# Substitutions in an antibody Fv against a DUF2164 domain-containing protein

The target is a DUF2164 domain-containing protein from Bacillota, possibly one domain of it: MKAIELGNELKQDAIGSIKRFFQQERDEELSDFQAATILEFILAELAPPIYNQALADAHTLMSKQIEELYGLQKYPRSSLERLKK

The starting Fv, numbered sequentially along each chain (H: heavy, L: light; target residues have no prefix), is: VH: QVQLVQSGAEVKETGESLNISCKVSGNSFTINWISWVRQMPGNGLEWMGRIFPGTSSINYRPSFQGHVTISADKSTSTAYLQWRSLKASDTAMYYCARINFGFDSSGHFYQALAIWGQGTMVTVSS VL: EIVMTQSPLTLPVTPGAPASISCRSSQSLRGGKSPNSLDWYLQKPGQSPQLLIYLASNRASGVPDRFSGSGSGTDFTLKISRVEAEDVGVYYCMQMLYGPDFGQGTRLEIK

This is the structural model for those sequences.
């Protein structure tokens, strides 16, 4: 099973977010090294359920669009006469 | 209870490759950082780098980057330290250690090398 | 890299006497109002290192209360109130704020 990987720019953004949280909420100045310790745990344990929920939402949306395509079906006039019964 | 069990002592010649291992017991291998620490004969301790097995993220001390490779195998709960070409100066004791991190009683973040392997002696002759 | 300097490098102590080991860092190990990210380790003869103190003053689990750590910023001290024979070994300070750096070690000996 592959872990969720962040590109370098997103990883640096995530490290920054962790540092801001500690500064704002705990008056605690973390280094990049300390924040990276926490980030990898988040990516391994917390990110997968979030990722999977996003997949489920996307699947629901796509399924709805596929069903709407069936609403565009055309029927022969003889077939429509049978349905009026 | 977590234990770190390292592979046995190695006697090698310069230019040979080597892979030494650190097997971590228990079910927490993928969610904890594993560090490697070198101790040259008669000298102190040097941190070499660490790996987070769950994501394969690695941090190297700059002086070791390019000289060793740190890796992990999640299926066997084993971390590795590898050399492509050994030098006589690689003669040393090598420890693996697990970083424990958390918050102290006052809620402050900490991390420490809390659990250590028994060490692997590597001897490289010219 | 942060240079960690310990003194003394060798410390002969009479059994039952107190001992004090100094560690000085080239940079402050305090981030704002955070506790100092300074740890102490003991390596007994023939053994792996073991954690004694973390965040400058917190004893690790199972460490006797005769061990205490203090200091802040750049100057730190490990004290042993009454040295016992089992305390023989090499003591290392280590900074954990950045990529870790160990001090050169202090060898405690019974004289």
């Amino acid at each position: 099973m592959k872990a969720i990987e962040l590109g370098n720019e997103l990883k640096q953004d995530a490290i920054g977010s962790i540092k801001r949280f500690f500064q704002q909420e705990r008056d605690e100045e973390l280094s990049d090294f300390q924040a990276a310790t926490i980030l990898e745990f988040i990516l391994a344990e917390l990110a997968p359920p979030i990722y999977n929920q996003a997949l489920a939402d996307a699947h629901t949306l796509m399924s709805k669009q596929i069903e709407e395509l069936y609403g565009l079906q055309k029927y022969p006039r003889s077939s429509l006469e049978r349905l009026k019964k | 209870q977590v234990q770190l069990v390292q592979s046995g002592a190695e006697v090698k010649e310069t230019g040979e490759s080597l892979n030494i291992s650190c097997k971590v017991s228990g079910n927490s291998f993928t969610i904890n950082w594993i560090s490697w620490v070198r101790q040259m004969p008669g000298n102190g301790l040097e941190w070499m780098g660490r790996i987070f097995p769950g994501t394969s993220s690695i941090n190297y001390r700059p002086s070791f980057q390019g000289h060793v490779t740190i890796s992990a195998d999640k299926s066997t709960s084993t971390a590795y330290l590898q050399w492509r070409s050994l030098k006589a100066s690689d003669t040393a004791m090598y420890y693996c250690a697990r970083i424990n991190f958390g918050f102290d009683s006052s809620g402050h973040f900490y991390q420490a090398l809390a659990i250590w392997g028994q060490g692997t002696m590597v001897t490289v002759s010219s | 890299e942060i240079v960690m300097t310990q003194s003394p490098l060798t410390l002969p102590v009479t059994p039952g006497a107190p001992a004090s080991i100094s560690c000085r860092s080239s940079q402050s190990l305090r981030g704002g109002k955070s506790p100092n990210s300074l740890d102490w380790y003991l390596q007994k003869p023939g053994q792996s290192p073991q954690l004694l103190i973390y965040l400058a003053s917190n004893r690790a689990s199972g460490v006797p209360d005769r061990f205490s750590g203090s200091g802040s910023g750049t100057d730190f001290t490990l004290k042993i109130s009454r040295v016992e024979a089992e305390d023989v070994g090499v003591y290392y300070c280590m900074q954990m704020l950045y990529g870790p750096d160990f001090g050169q070690g202090t060898r405690l000996e019974i004289k």

All structures and changes in binding here are predictions from a computational model, not measurements.

## Step 1: H:T30W + H:R50Y + H:Q111Y

With H:T30W + H:R50Y + H:Q111Y, predicted affinity falls sharply below that of the starting design, which remains the reference, meaning the best design so far.

In the reference, H:R50 in CDR-H2 and H:Q111 in CDR-H3 both lie against F33 and hydrogen-bond to T37, and the arginine also bonds to the F33 backbone. H:T30 in CDR-H1 only grazes A44. The variant cannot be placed reliably, so its contacts are unknown. Bulky rings may disrupt the polar network around T37, but no single substitution can be blamed.

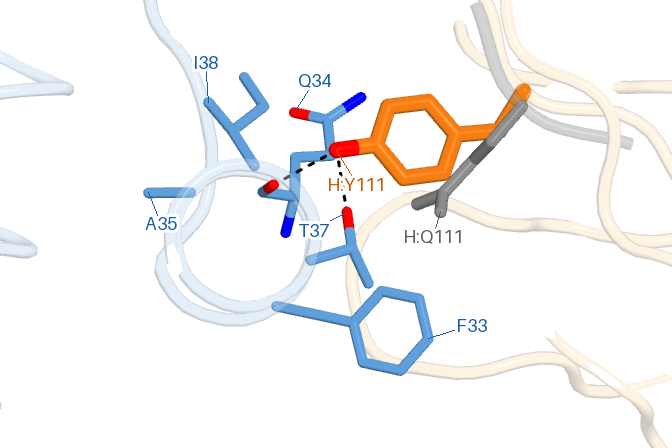
H:Q111Y near F33, Q34 and T37, with the old side chain gray, the new one orange and target residues blue. Here and below, any dashes link polar atoms that lie close in one sampled model; the text counts only contacts that most of the models share.

## Step 2: H:F101Y + L:S37T + L:Y98F

The predicted effect of H:F101Y + L:S37T + L:Y98F is neutral, so the reference stays. Tyrosine at H:101 in CDR-H3 rests against T37 and F41 as phenylalanine does, and L:F98 in CDR-L3 keeps the contact with S31. The rings seem indifferent to a hydroxyl. In CDR-L1, L:T37 gives up the serine's hydrogen bond to Q34, with no net cost evident in this combination.

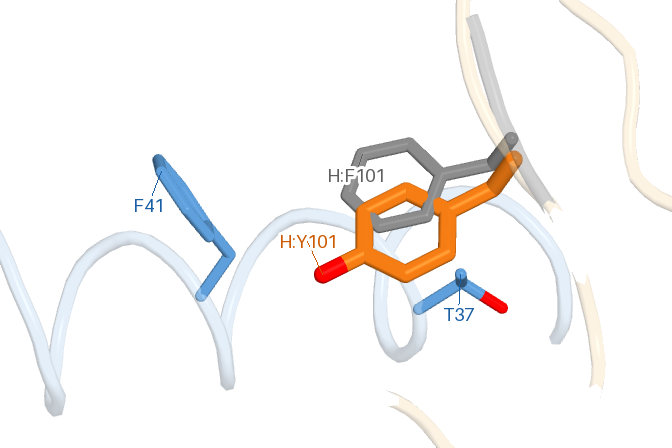
H:F101Y beside T37 and F41.

## Step 3: H:F101Y + L:Y98S + L:G99A

Predicted affinity holds steady with H:F101Y + L:Y98S + L:G99A, and none is kept. H:Y101 again meets T37 and F41. The small L:S98 loses the tyrosine's contact with S31 and only brushes F33, as L:99 does with either glycine or alanine. This suggests that the ring at L:98 contributes little.

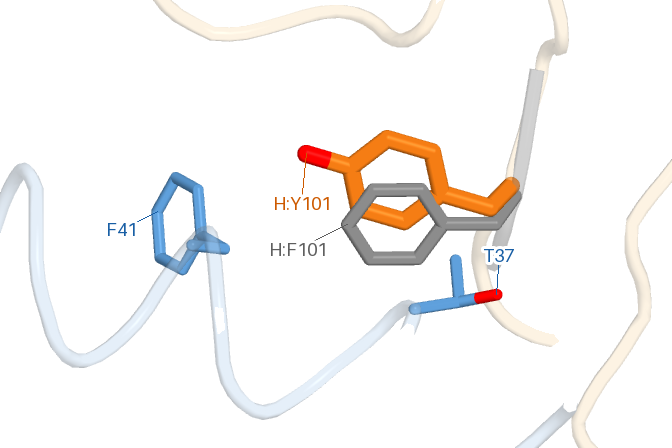
H:F101Y with target residues T37 and F41.

## Step 4: L:K33R + L:S37Y + L:P100Y

Predicted affinity rises with L:K33R + L:S37Y + L:P100Y, and this design becomes the reference.

In CDR-L1, L:R33 preserves the salt bridge to D27 and adds a backbone-to-backbone hydrogen bond with it. L:Y37 trades the serine's bond to Q34 for one to E28 and lays its ring against both residues. In CDR-L3, L:Y100 takes over the proline's contact with F33. Nearby, L:S34 loses its bond to the E29 backbone, H:R50 settles against T37, and H:Q111 shifts its packing from T37 to Q34. Tyrosine plausibly suits L:37 by reaching the acidic loop while covering more surface, though the gain belongs to the whole set.

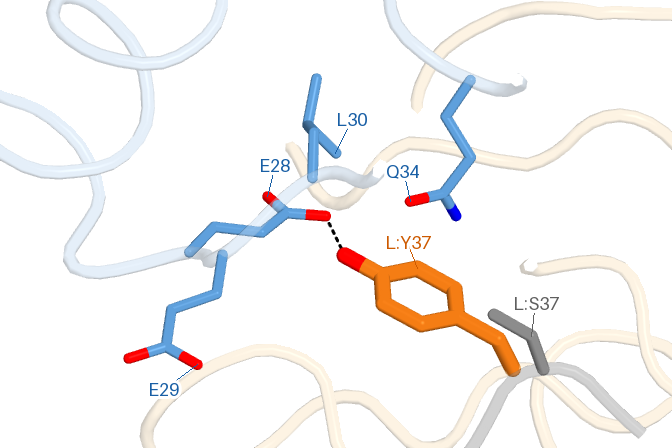
L:S37Y among E28, E29, L30 and Q34.

## Step 5: H:S57Y

H:S57Y leaves predicted affinity essentially unchanged and is not adopted. This CDR-H2 serine touches E40 and hydrogen-bonds to it; tyrosine keeps the contact without the bond. Either that bond is worth little, or the larger side chain makes up for it.

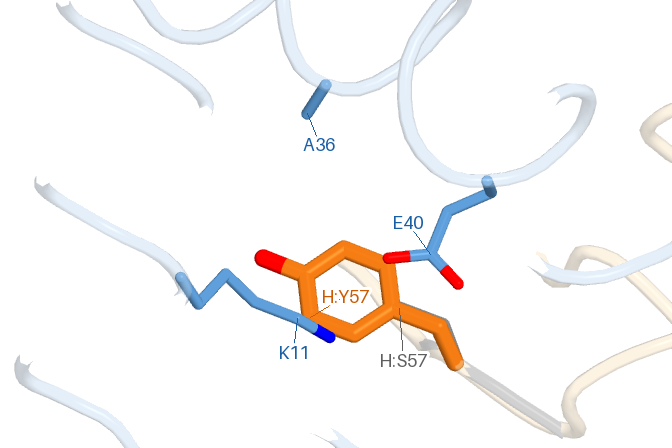
H:S57Y near K11, A36 and E40.

## Step 6: H:S57N + H:F109P + L:G32F

For H:S57N + H:F109P + L:G32F, the predicted effect is strongly negative, and the reference stands.

No trustworthy complex emerges, so only the old contacts offer clues. H:F109 in CDR-H3 nestles among L30, Q34, T37 and I38 while its backbone bonds to E28. Proline removes the aromatic ring and the backbone NH and constrains the loop, making it a likely culprit. However, the changes at H:S57, which bonds to E40, and L:G32, which skims D27 to E29, may contribute.

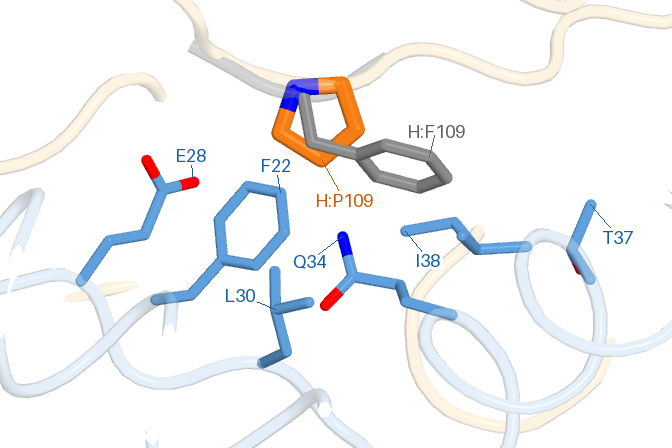
H:F109P with F22, E28, L30, Q34, T37 and I38.

## Step 7: L:Y98L

L:Y98L has a neutral predicted effect and is set aside. Leucine only grazes S31 and F33, where tyrosine sits against S31. Meanwhile L:L97 gains packing with S31, and the L:M96 backbone bonds to Q34. CDR-L3 appears able to redistribute its contacts without an aromatic residue here.

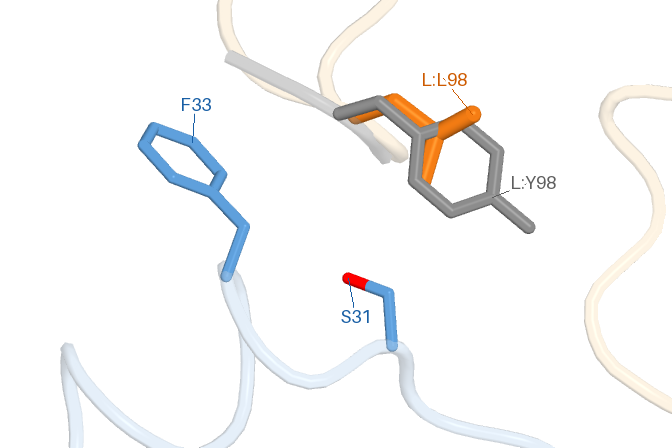
L:Y98L beside S31 and F33.

## Step 8: L:L97Y

With L:L97Y, predicted affinity stays level and the reference is unchanged. The tyrosine retains this CDR-L3 position's backbone bond to S31, adds a bond to the E29 backbone, and contacts L30, S31 and Q34. However, L:R33 loses its backbone bond to D27, and L:Y98 its packing with S31. Such losses may offset the gains: a well-connected side chain need not improve the whole interface.

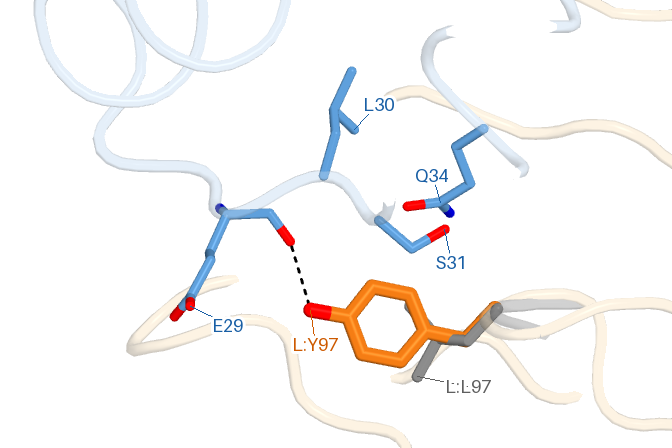
L:L97Y near E29, L30, S31 and Q34.

## Step 9: H:F52Y + H:N59Q + L:G32N

The combination H:F52Y + H:N59Q + L:G32N is neutral in predicted effect and is not carried forward. In CDR-H2, H:Y52 holds E40 and F41 but loses A44, while H:Q59 meets F33 as asparagine does. L:N32 has no lasting contact, though nearby L:R30 gains a salt bridge to E29. That gain may be balanced by H:I31 leaving F41 and L:R33 losing its backbone bond.

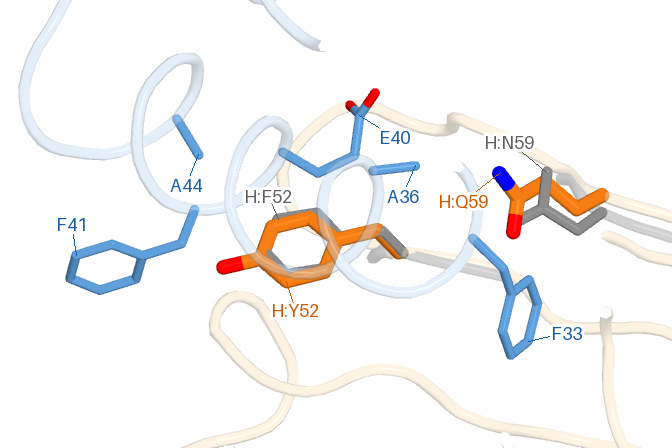
H:F52Y and H:N59Q with F33, A36, E40, F41 and A44.

## Step 10: H:I31P

H:I31P makes no appreciable difference to predicted affinity, so isoleucine stays. Proline in this CDR-H1 position keeps the contact with E45 but not F41, and the L:R33 backbone bond to D27 disappears again. Neither lost interaction seems essential.

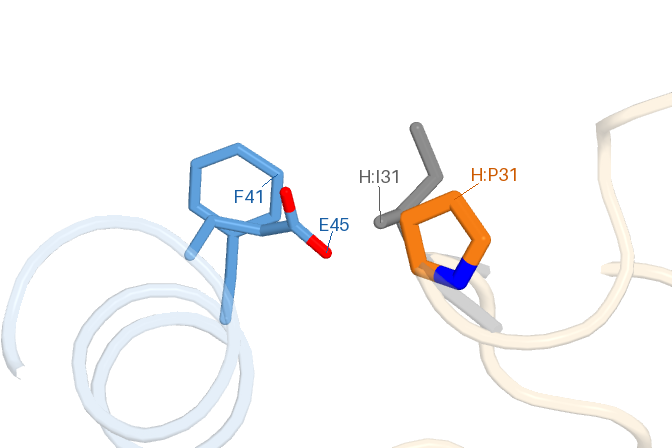
H:I31P beside F41 and E45.

## Step 11: L:R33K + L:Y37L + L:Y98I

Predicted affinity falls with L:R33K + L:Y37L + L:Y98I, and the set is discarded.

L:K33 keeps the D27 salt bridge without the backbone bond, and L:I98 makes no stable contact. L:L37 still meets Q34 but, shorter and lacking a hydroxyl, neither touches nor bonds to E28. H:F109 also parts from L30. Since earlier steps tolerate changes at L:98 and loss of the D27 backbone bond, removing L:Y37 is the likeliest cause, though it is not tested alone.

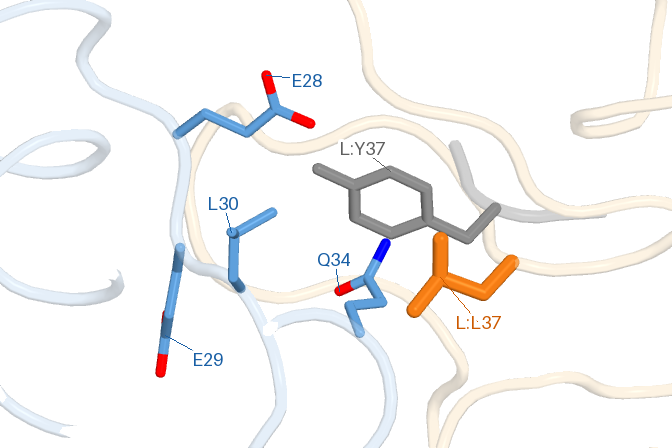
L:Y37L among E28, E29, L30 and Q34.

## Step 12: H:F52I + L:P35V + L:G99H

H:F52I + L:P35V + L:G99H has a large negative predicted effect, leaving the reference in place.

H:I52 touches only E40, where phenylalanine spans E40, F41 and A44. Around it, H:W33 loses its bond to the T37 backbone and H:T55 its bond to E40. In CDR-L1, L:V35 loosens the proline's contact with E28, while L:H99, like glycine, hardly reaches F33. Tyrosine's tolerance at H:52 suggests that a flat ring supports this patch better than a branched chain, but replacing proline and glycine could also distort the light-chain loops.

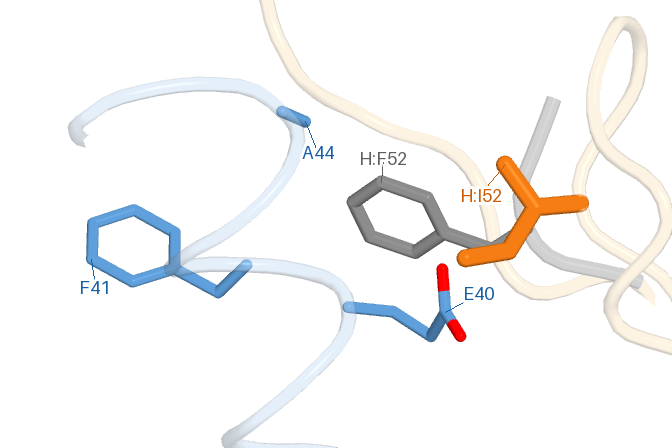
H:F52I near E40, F41 and A44.

## Step 13: H:I31N + H:Q111N + L:G31L

The predicted effect of H:I31N + H:Q111N + L:G31L is negative, and none is retained.

H:N111, a methylene shorter than glutamine, loses the bond to T37 and close contact with F33 and Q34. H:N31 bonds to E45 but leaves F41. Elsewhere, H:R50 loses its bond to the F33 backbone and L:Y37 its packing with E28. L:L31 in CDR-L1 gains contacts with E29, L30 and S31, apparently too little to repay a loosened centre.

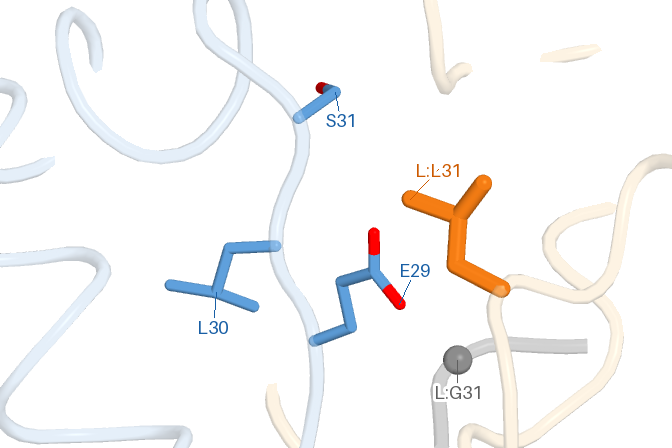
L:G31L beside E29, L30 and S31.

## Step 14: H:S57A + H:F101W + L:Y98H

H:S57A + H:F101W + L:Y98H has a positive predicted effect, and all three enter the reference.

H:W101 reaches I38 as well as T37 and F41, and its broader ring plausibly covers this largely hydrophobic helix face better. H:A57 touches E40 without a hydrogen bond. L:H98 only skims S31 and F33, while L:M96 and L:L97 gain the same contacts as in step 7. Similar contact changes at H:57 and L:98 are neutral in steps 5 and 7, which points toward the tryptophan without isolating it.

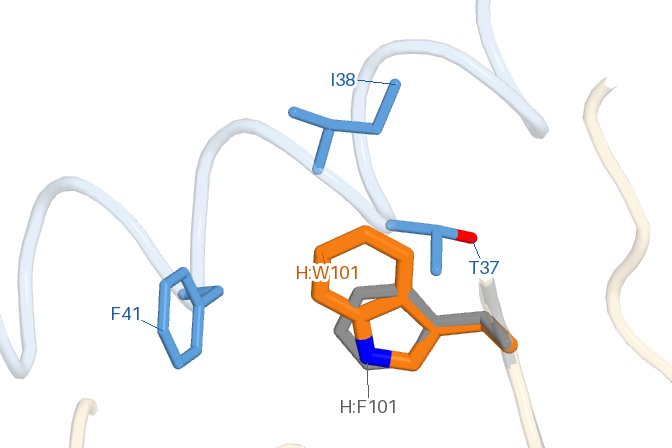
H:F101W with T37, I38 and F41.

## Step 15: H:W33L + H:R50M + L:G31R

With H:W33L + H:R50M + L:G31R, predicted affinity falls, so the reference holds.

H:L33 in CDR-H1 still touches T37 but loses the tryptophan's bond to that residue's backbone and its contact with E40. H:M50 lies against F33 yet cannot donate arginine's hydrogen bonds to F33 and T37. L:R31 forms a salt bridge with E29 and bonds to its backbone, but also approaches the positively charged K19. The lost central bonds probably outweigh this mixed gain at the edge.

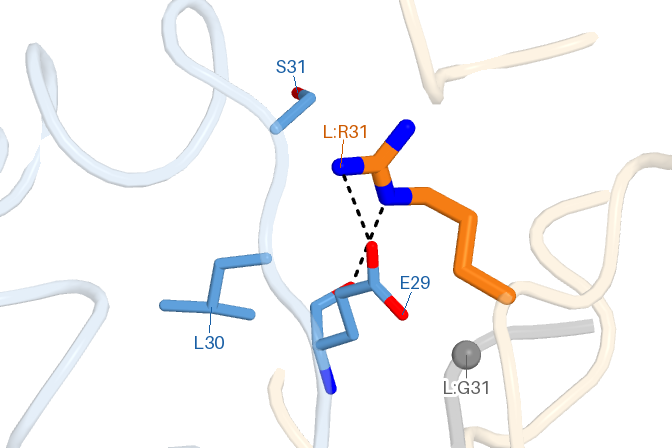
L:G31R near E29, L30 and S31.

## Step 16: H:R50K

Predicted affinity falls steeply with H:R50K alone, and arginine stays.

Lysine preserves the charge, the F33 contact and the bond to T37, but not the bond to the F33 backbone. H:Q111 also loses its packing with F33 and Q34, and L:Y37 with E28. Positive charge is therefore not enough. Arginine's flat guanidinium group, able to donate hydrogen bonds in several directions, probably helps organize this region.

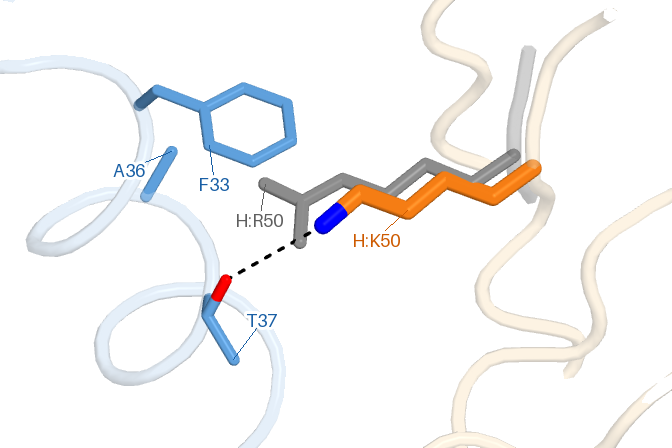
H:R50K beside F33, A36 and T37.

## Step 17: H:I99T

With H:I99T, predicted affinity rises, and the variant becomes the reference.

Neither residue at this CDR-H3 position makes lasting contact with the target. H:W33 gains contact with A36 and now bonds to the side chain of T37 instead of its backbone, while H:F52 leaves A44 and H:W101 leaves I38. These shifts do not clearly explain the gain; an indirect effect on loop shape is possible.

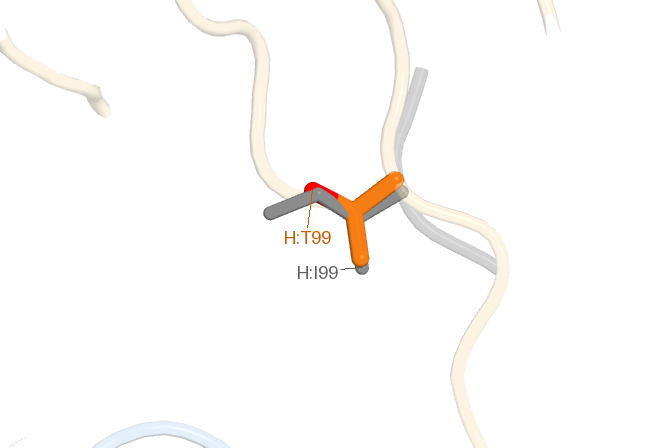
H:I99T, with no target residue close enough to be drawn.

## The final design

The best design is the step 17 reference, carrying H:S57A + H:I99T + H:F101W + L:K33R + L:S37Y + L:Y98H + L:P100Y. Its predicted affinity is far above that of the start, and its interface is modelled with confidence.

Its sequence is: VH: QVQLVQSGAEVKETGESLNISCKVSGNSFTINWISWVRQMPGNGLEWMGRIFPGTSAINYRPSFQGHVTISADKSTSTAYLQWRSLKASDTAMYYCARTNWGFDSSGHFYQALAIWGQGTMVTVSS VL: EIVMTQSPLTLPVTPGAPASISCRSSQSLRGGRSPNYLDWYLQKPGQSPQLLIYLASNRASGVPDRFSGSGSGTDFTLKISRVEAEDVGVYYCMQMLHGYDFGQGTRLEIK

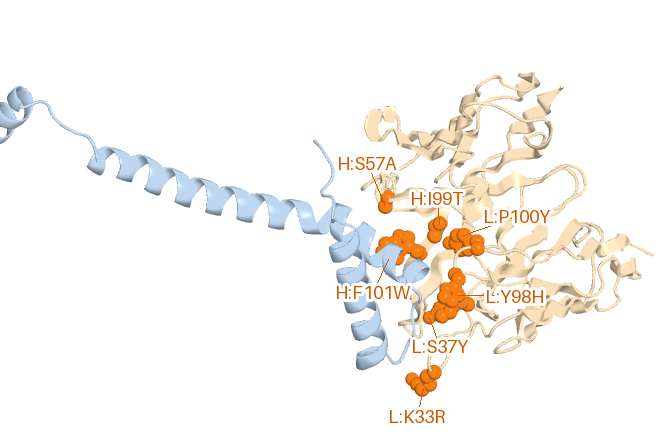
The whole final complex, with the target pale blue, the binder pale orange and side chains that differ from the start as orange spheres.

## What this target wants from a binder

The predictions favor precisely placed hydrogen-bonding groups around F33 and T37, surrounded by aromatic rings. Arginine at H:50 has the most direct support. Grouped substitutions also argue for glutamine at H:111, tryptophan at H:33 and H:101, phenylalanine at H:109, and a ring at H:52 against E40 and F41. Away from direct contact, threonine is favored over isoleucine at H:99.

Along the acidic loop, the favored designs have a positive residue at L:33 facing D27 and tyrosine at L:37 reaching E28, accompanied by L:Y100 against F33. H:57 and L:98 accept varied side chains.

The predictions discourage shortening the central polar residues, replacing them with nonpolar ones, or exchanging the main rings for aliphatic side chains or proline. Extra contacts at the rim do not rescue the designs that give up central ones.